Designing a minibinder for high-potential iron-sulfur protein

The target is high-potential iron-sulfur protein from Pseudomonadota.

Target sequence: MDSTPPPSTDSAVQDSSPAPSAESAAPAAPAKVSQASVQYQIQPKGEQKCGNCVNFIAESNTCKVVDGQISPEGWCTLWAQKA

Starting binder sequence: SARRLLKKILELMEKYMNDDEESRSIFVAYFALLLKNEELSKVVLEDMPEDIREEFLKAREITLNTPINEKNMKERYKLYKKLYLKISKHFMNS

A model of the two together, with the target as the first chain:
């Protein structure tokens, strides 16, 4: 008669840490401006798009001047043609 | 507030007044924001002397009519830097 109930003992030890940032005291990066302040949109404006903008950083889908994640197909009022 | 944001942008732009192409591109982009954003441009023009106000509006017209690109970046930087210095001085002293 093997009626062992499941061991209900689960030490739900609270996990210790929230997802810690590895850098706890990095110097503050210069603040960038909000996407709203530059009228960011997720679609291109004609041929103008973040993917062909001088300020776009393709490795991270970010912009040198606008905060947050940026689509290569997006656009904002600060668009400047890269070549 | 728009005034607080303007002061932060002016302080940020000082860091990019360098002779390298990346700094010029970033500086030019932030100044174009001051020209094109309605709330920020309003604060810039609020108590500006008339000659500086006229220069700002002329720069805005140039910016709206001629897109910034790598070819014109250096000339645009020179135009914006000259005006930036006048605007920054005015806001620091008022």
């Amino acid at each position: 008669m093997d009626s062992t109930p499941p061991p209900s003992t689960d030490s739900a030890v609270q996990d210790s840490s929230p997802a810690p940032s590895a850098e706890s005291a990095a110097p503050a990066a210069p603040a960038k401006v909000s996407q709203a302040s530059v009228q960011y949109q997720i679609q291109p404006k004609g041929e103008q798009k973040c993917g062909n903008c001088v300020n776009f950083i393709a490795e991270s889908n970010t912009c040198k001047v606008v905060d947050g994640q940026i689509s290569p197909e997006g656009w904002c009022t600060l668009w400047a043609q890269k070549a | 507030s728009a005034r607080r944001l303007l002061k932060k942008i002016l302080e940020l732009m000082e860091k990019y007044m360098n002779d390298d192409e990346e700094s010029r591109s970033i500086f030019v982009a932030y100044f174009a924001l001051l020209l094109k954003n309605e709330e920020l441009s309003k604060v810039v023009l609020e108590d500006m002397p008339e000659d500086i106000r006229e220069e700002f509006l002329k720069a805005r017209e140039i910016t709206l009519n001629t897109p910034i690109n790598e070819k014109n970046m250096k000339e645009r930087y020179k135009l914006y830097k000259k005006l930036y210095l006048k605007i920054s001085k005015h806001f620091m002293n008022s």

All structures here are predictions, and every verdict on binding is computed from them rather than measured.

The first candidate changes binder Leu12 to Pro and Asn69 to Trp, and this sequence is predicted to bind far more loosely than the starting design. Leu12, in helix 1, originally rests against target Pro30, and Asn69, in a loop, against target Gln81. The mutant cannot be placed reliably on the target. Proline may disrupt the helix, or tryptophan may crowd the loop, but the two effects cannot be separated. The starting design remains the incumbent, the best so far and the basis for the next candidate.

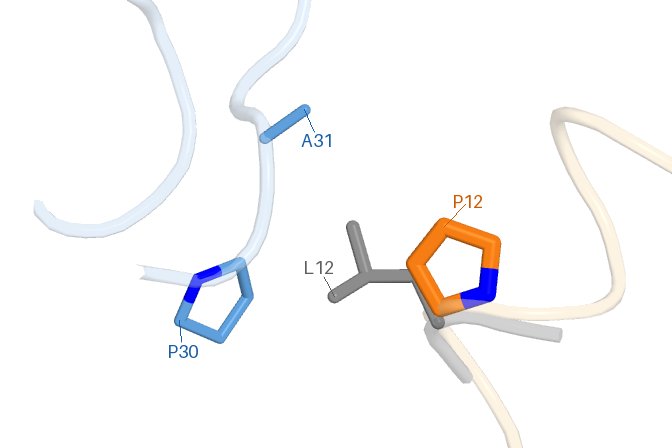
Leu12 to Pro, overlaid on the earlier pose near target Pro30 and Ala31, with the old side chain gray, the new one orange and target residues blue. Dashes in these pictures mark polar contacts in a single prediction; the description keeps to bonds found in a majority of the models.

The Asn37 to Gln variant looks like a worse binder than the incumbent in the prediction. From its loop, binder Asn37 hydrogen-bonds to the backbone of target Ser37, whereas glutamine only grazes that residue. Binder Leu33 also loses contact with the same serine, and the salt bridge from binder Glu22 to target Lys64 disappears. The extra methylene probably carries the amide out of bonding position, and Asn37 stays.

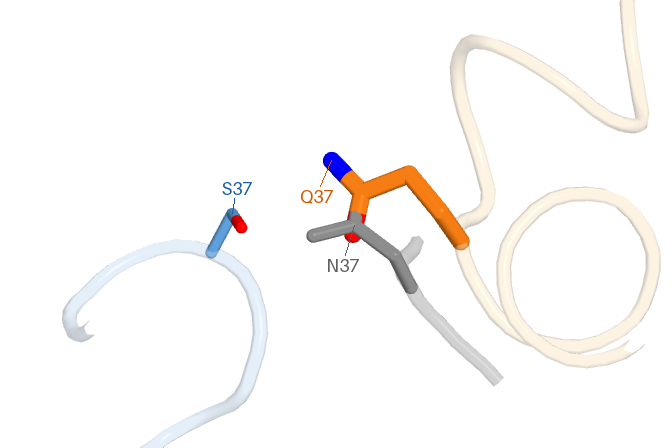
Binder Asn37 to Gln, beside target Ser37.

With Glu70 changed to Asp, the binder is expected to grip less tightly. Glu70, in helix 5, lies against target Val54, Lys82 and Ala83, shares a backbone hydrogen bond with target Gln81 and bonds to the backbone of Ala83. Aspartate keeps all of this except the Val54 contact, while binder Leu33 again leaves target Ser37. Holding the same charge on a shorter side chain may suit this site poorly, and the mutation is dropped.

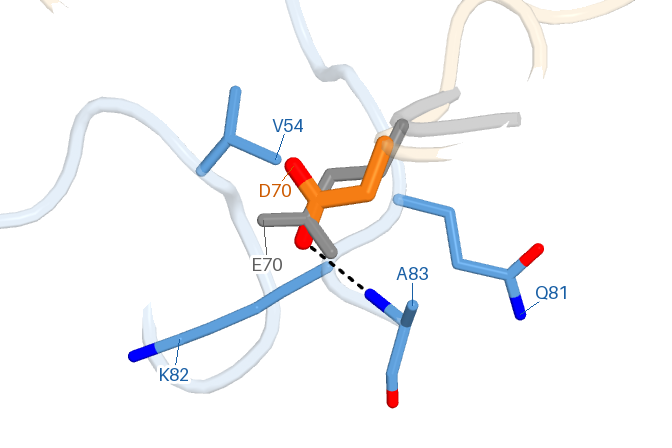
Glu70 to Asp, with target Val54, Gln81, Lys82 and Ala83.

Mutating Glu70 to Ala appears roughly neutral for predicted binding. Alanine retains only the main-chain hydrogen bond with target Gln81. This suggests that the glutamate side chain brings little net benefit, perhaps because its contacts only just repay the cost of drawing a charge out of water. It also means that losing target Val54 cannot by itself explain the aspartate result. The incumbent keeps Glu70.

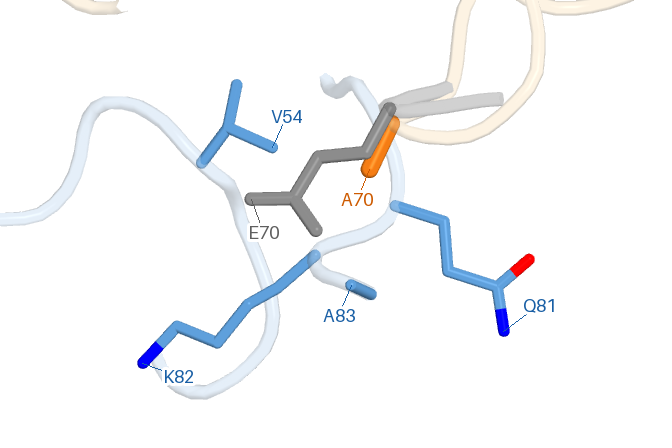
Glu70 to Ala, alongside target Val54 and Gln81 through Ala83.

The sequence containing Tyr30 to Phe and Lys36 to Arg is computed to bind much more loosely. In the incumbent's helix 2, Tyr30 sits against target Val33 and Val65 and hydrogen-bonds to the Val65 backbone, while Lys36 lies along target Thr77 and bonds to its backbone. No dependable arrangement emerges for the mutant. Either the missing hydroxyl or the bulkier guanidinium group could be responsible, and neither mutation is kept.

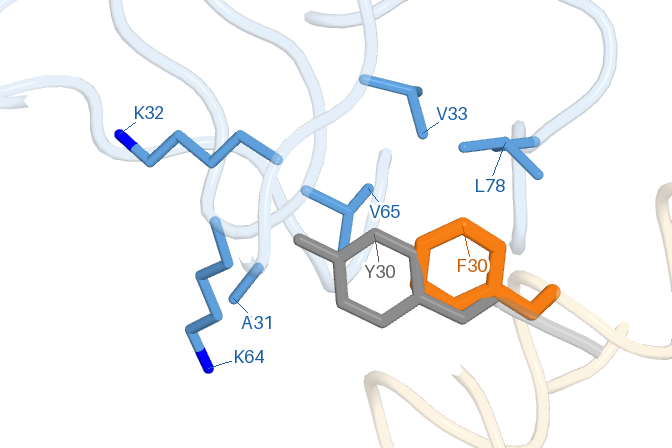
Tyr30 to Phe, among target Ala31, Lys32, Val33, Lys64, Val65 and Leu78.

The Leu33 to Trp variant is modelled as a far worse binder than the incumbent. Binder Leu33 extends from helix 2 to nestle among target Val33, Ser37 and Leu78, a largely nonpolar spot well suited to leucine. With tryptophan, the position of the binder becomes uncertain. I suspect the indole is too large for the space, although there are no trustworthy new contacts to confirm it. Leu33 is retained.

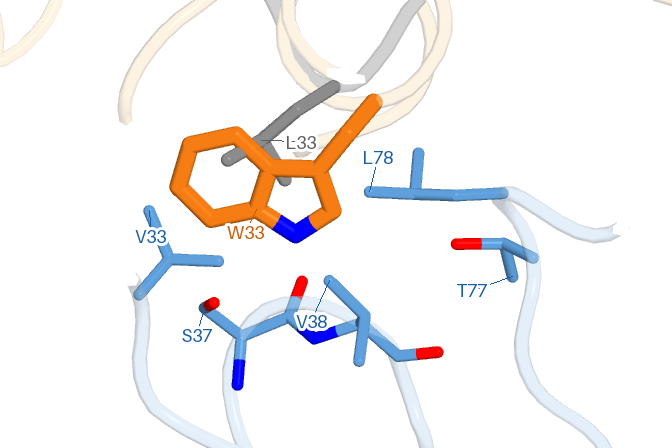
Leu33 to Trp, superimposed on the earlier pose with target Val33, Ser37, Val38, Thr77 and Leu78.

The Glu70 to Tyr form of the binder is predicted to grip far more tightly. Tyrosine preserves the backbone bond with target Gln81 and the packing against target Lys82 and Ala83, but gives up the Val54 contact and the hydrogen bond to Ala83. The contacts alone therefore do not explain the gain. Plausibly, a broad, uncharged ring covers the lysine's aliphatic stem and the neighboring alanine better than glutamate, aspartate or alanine can. This candidate becomes the incumbent.

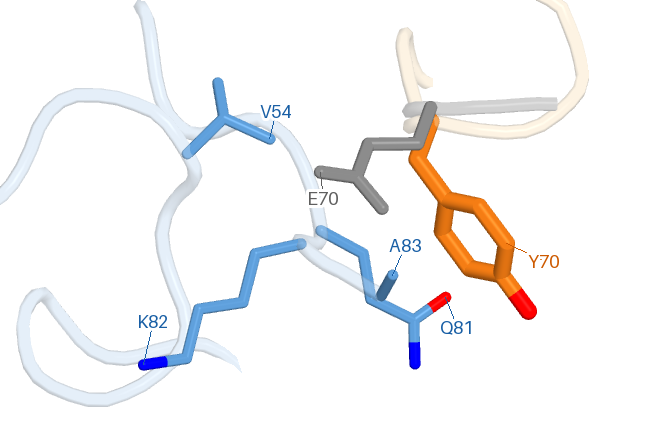
Glu70 to Tyr, with target Val54, Gln81, Lys82 and Ala83.

On that background, Ala32 to Arg appears to compromise computed binding. Binder Ala32, in helix 2, hardly reaches target Leu78. Arginine lies against it and hydrogen-bonds to the backbones of target Thr77, Leu78 and Trp79. However, binder Lys36 loses its packing against Thr77, and binder Ile68 loses both its contact with target Ala80 and its backbone bond with target Gln81. The new bonds seem not to make up for the disturbance around them, so Ala32 stays.

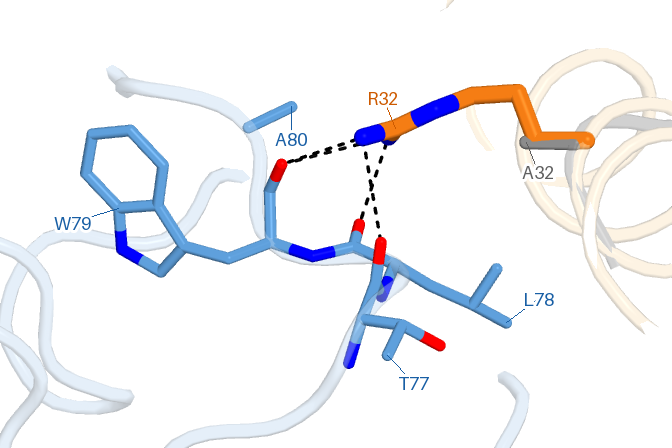
Ala32 to Arg, next to target Thr77, Leu78, Trp79 and Ala80.

The sequence containing Ile26 to Trp is expected to bind far more loosely. Binder Ile26, also in helix 2, fits against target Lys64 and Val65, and the tryptophan version has no well-defined placement. As at binder position 33, the likely trouble is a large ring where the helix approaches the target closely. The incumbent is unchanged.

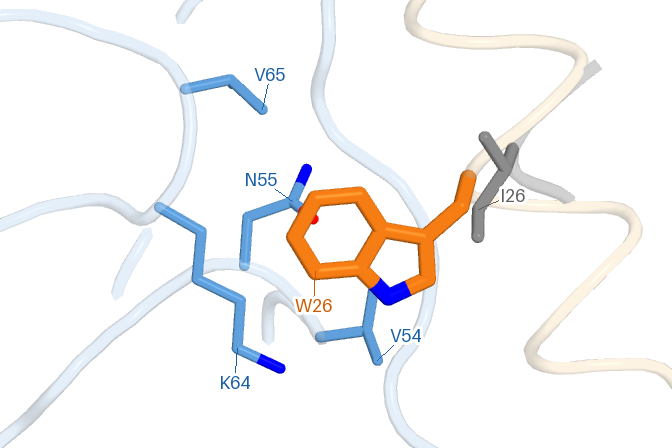
Ile26 to Trp, with target Val54, Asn55, Lys64 and Val65.

The variant combining Ala32 to Val with Tyr70 to Leu looks like a worse binder than the incumbent when modelled. Valine makes fuller contact with target Leu78 than alanine does. Leucine keeps the backbone bond with target Gln81 and the contact with target Lys82, but trades target Ala83 for Val54. It may be an imperfect substitute for the flat ring, though the valine could also be at fault. Both mutations are set aside.

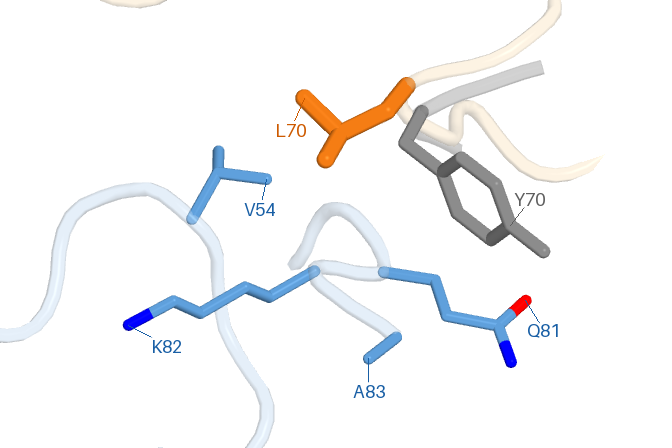
Tyr70 to Leu, near target Val54, Gln81, Lys82 and Ala83.

The Tyr70 to Gln form has a much weaker predicted grip. Glutamine recreates the original glutamate's contacts, touching target Val54, Lys82 and Ala83 and hydrogen-bonding with the Gln81 and Ala83 backbones. Elsewhere, binder Leu12 regains contact with target Pro30, but binder Glu22 loses its salt bridge to target Lys64, and binder Lys36 its packing against target Thr77. Since glutamine is neutral, tyrosine's advantage probably goes beyond removing a charge, and Tyr70 remains.

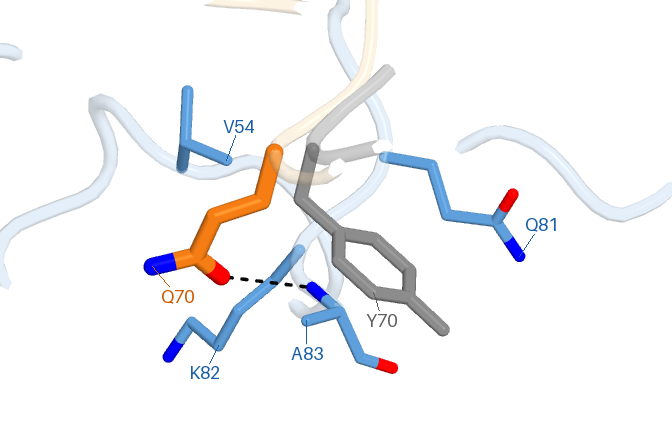
Tyr70 to Gln, with target Val54 and Gln81 through Ala83.

In the calculation, Glu22 to Phe appears to weaken binding. Binder Glu22, in helix 2, both leans on target Lys64 and forms a salt bridge with it. Phenylalanine maintains the contact but cannot pair with the charge, which suggests that the ionic interaction is the valuable part. The glutamate is kept.

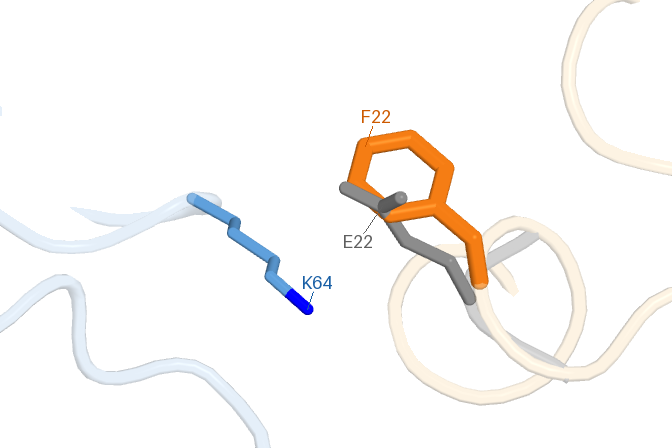
Glu22 to Phe beside target Lys64, with the old binder overlaid on the new pose.

The sequence containing Ser25 to Leu and Tyr30 to Ile is predicted to bind much more loosely. In the incumbent, Ser25 hydrogen-bonds to target Asn55, and Tyr30 covers target Val33 and Val65, now without its earlier backbone bond. The mutant yields no convincing complex. Helix 2 loses a small polar group and an aromatic ring together, so the damage cannot be assigned to one of them, and neither mutation goes forward.

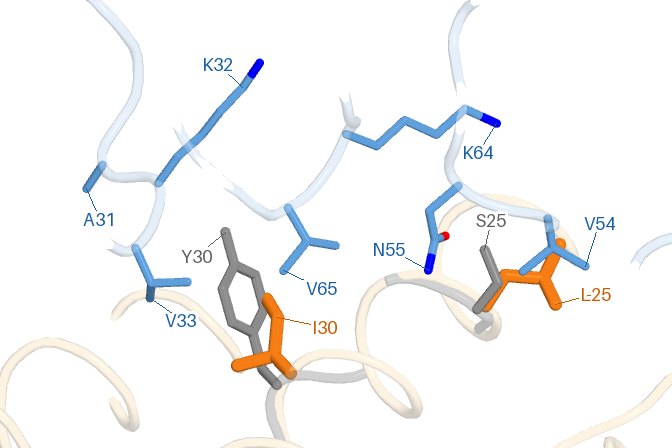
Tyr30 to Ile and Ser25 to Leu, laid over the earlier pose with target Ala31 through Val33, Val54, Asn55, Lys64 and Val65.

The Leu12 to Val variant looks like a better binder than the incumbent in the prediction. At this stage binder Leu12 only brushes target Ala31, whereas valine settles against it. The shorter side chain, branching close to the backbone, may let helix 1 fit more neatly against this target loop. Val12 joins Tyr70 in the new incumbent.

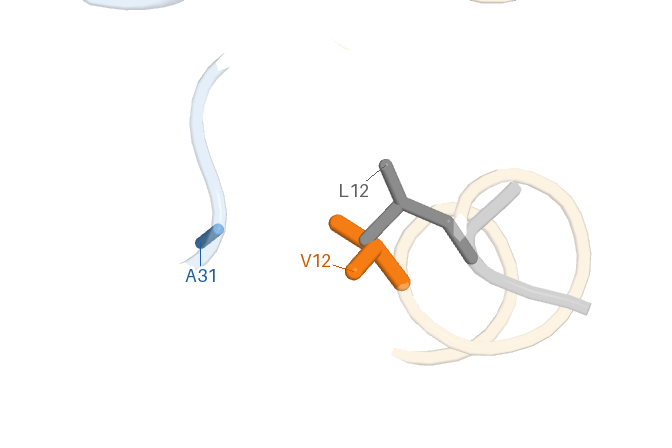
Leu12 to Val, beside target Ala31.

With Leu5 changed to Glu and Lys8 to Arg, the binder is computed to grip more tightly. Neither original helix 1 residue has a lasting contact with the target, and nor does Glu5. Arg8, however, hydrogen-bonds to the backbones of target Pro30, Ala31 and Lys32, where its spread of donors suits a loop's exposed carbonyls. That makes arginine the more obvious explanation, but it is not tested alone and Glu5 could contribute indirectly. Both mutations enter the incumbent.

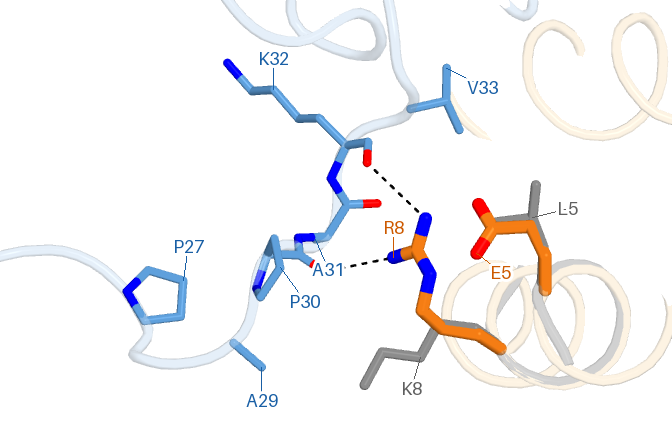
Lys8 to Arg and Leu5 to Glu, with target Pro27 and Ala29 through Val33.

Mutating Ser25 to Val appears to leave predicted binding about the same. Binder Ser25's hydrogen bond to target Asn55 gives way to nonpolar contact with target Val54. Meanwhile, binder Ala29 loses touch with target Leu78, and binder Ile68 loses its backbone bond with target Gln81. The new packing may roughly balance these losses, and the incumbent keeps its serine.

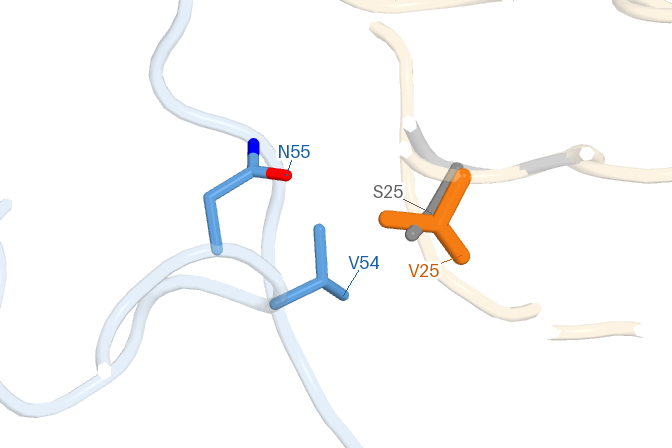
Ser25 to Val, next to target Val54 and Asn55.

The sequence containing Arg8 to Ser and Tyr70 to Gln is expected to bind far more loosely. Serine makes none of arginine's bonds to target Pro30, Ala31 and Lys32, and neighboring binder Ile9 comes away from target Val33. Glutamine retains tyrosine's partners and adds target Val54. Because Tyr70 to Gln alone is already very costly in the earlier prediction, the serine's share is unclear. Neither mutation is adopted.

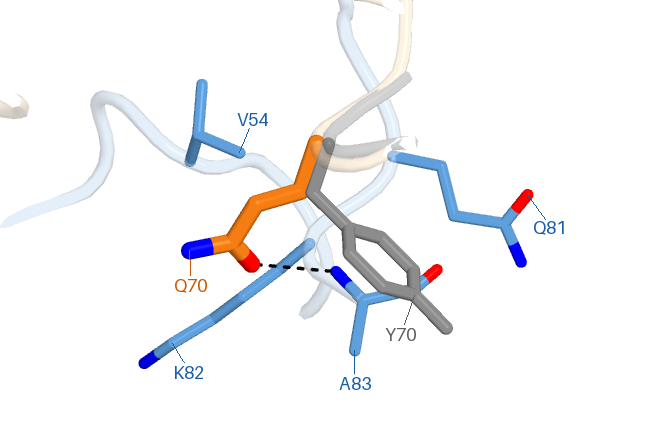
Tyr70 to Gln, among target Val54, Gln81, Lys82 and Ala83.

The best design overall carries Leu5 to Glu, Lys8 to Arg, Leu12 to Val and Glu70 to Tyr. It is predicted to bind far better than the starting design, with a confidently modelled interface.

Final binder sequence: SARRELKRILEVMEKYMNDDEESRSIFVAYFALLLKNEELSKVVLEDMPEDIREEFLKAREITLNTPINYKNMKERYKLYKKLYLKISKHFMNS

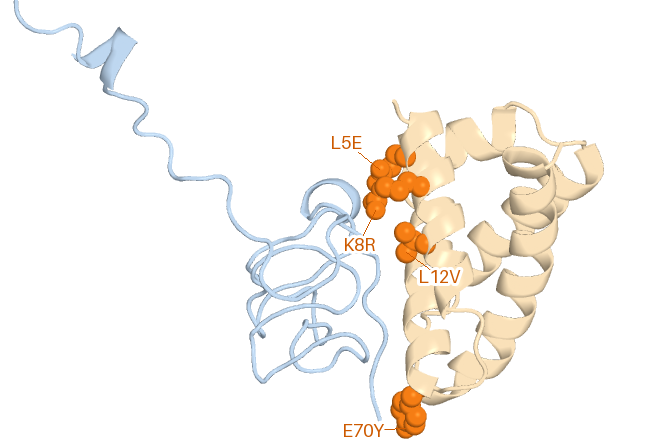
The whole final complex, with the target pale blue, the binder pale orange and side chains that differ from the start as orange spheres.

Against this target, the predictions favor a helix 2 with compact nonpolar side chains. Binder Ile26, Ala29 and Leu33, together with the ring of Tyr30, cover target Val33, Lys64, Val65 and Leu78, and in the final model Tyr30 also bonds to the backbone of target Ala31. Around this core, they favor an acid at binder position 22 for target Lys64 and an asparagine at 37 for the backbone of target Ser37. Binder Lys36 holds the backbone of target Thr77, while position 25 accepts serine or valine.

On one flank, the clearest predicted gain comes from tyrosine at binder position 70, lying against target Lys82 and Ala83 while the main chain at binder positions 68 and 70 pairs with target Gln81. On the other, the predictions favor binder Val12 against target Ala31, with Ile9 on target Val33 and Arg8, introduced alongside Glu5, bonding to the backbone of that loop.

They argue against tryptophan at binder position 26 or 33, arginine at 32, phenylalanine at 22, glutamine at 37, and aspartate or glutamine at 70. Proline in helix 1 and replacements for Tyr30 are also suspect, though tested only in pairs. Extra contacts are no guarantee of better predicted binding, particularly when established ones are lost along the way.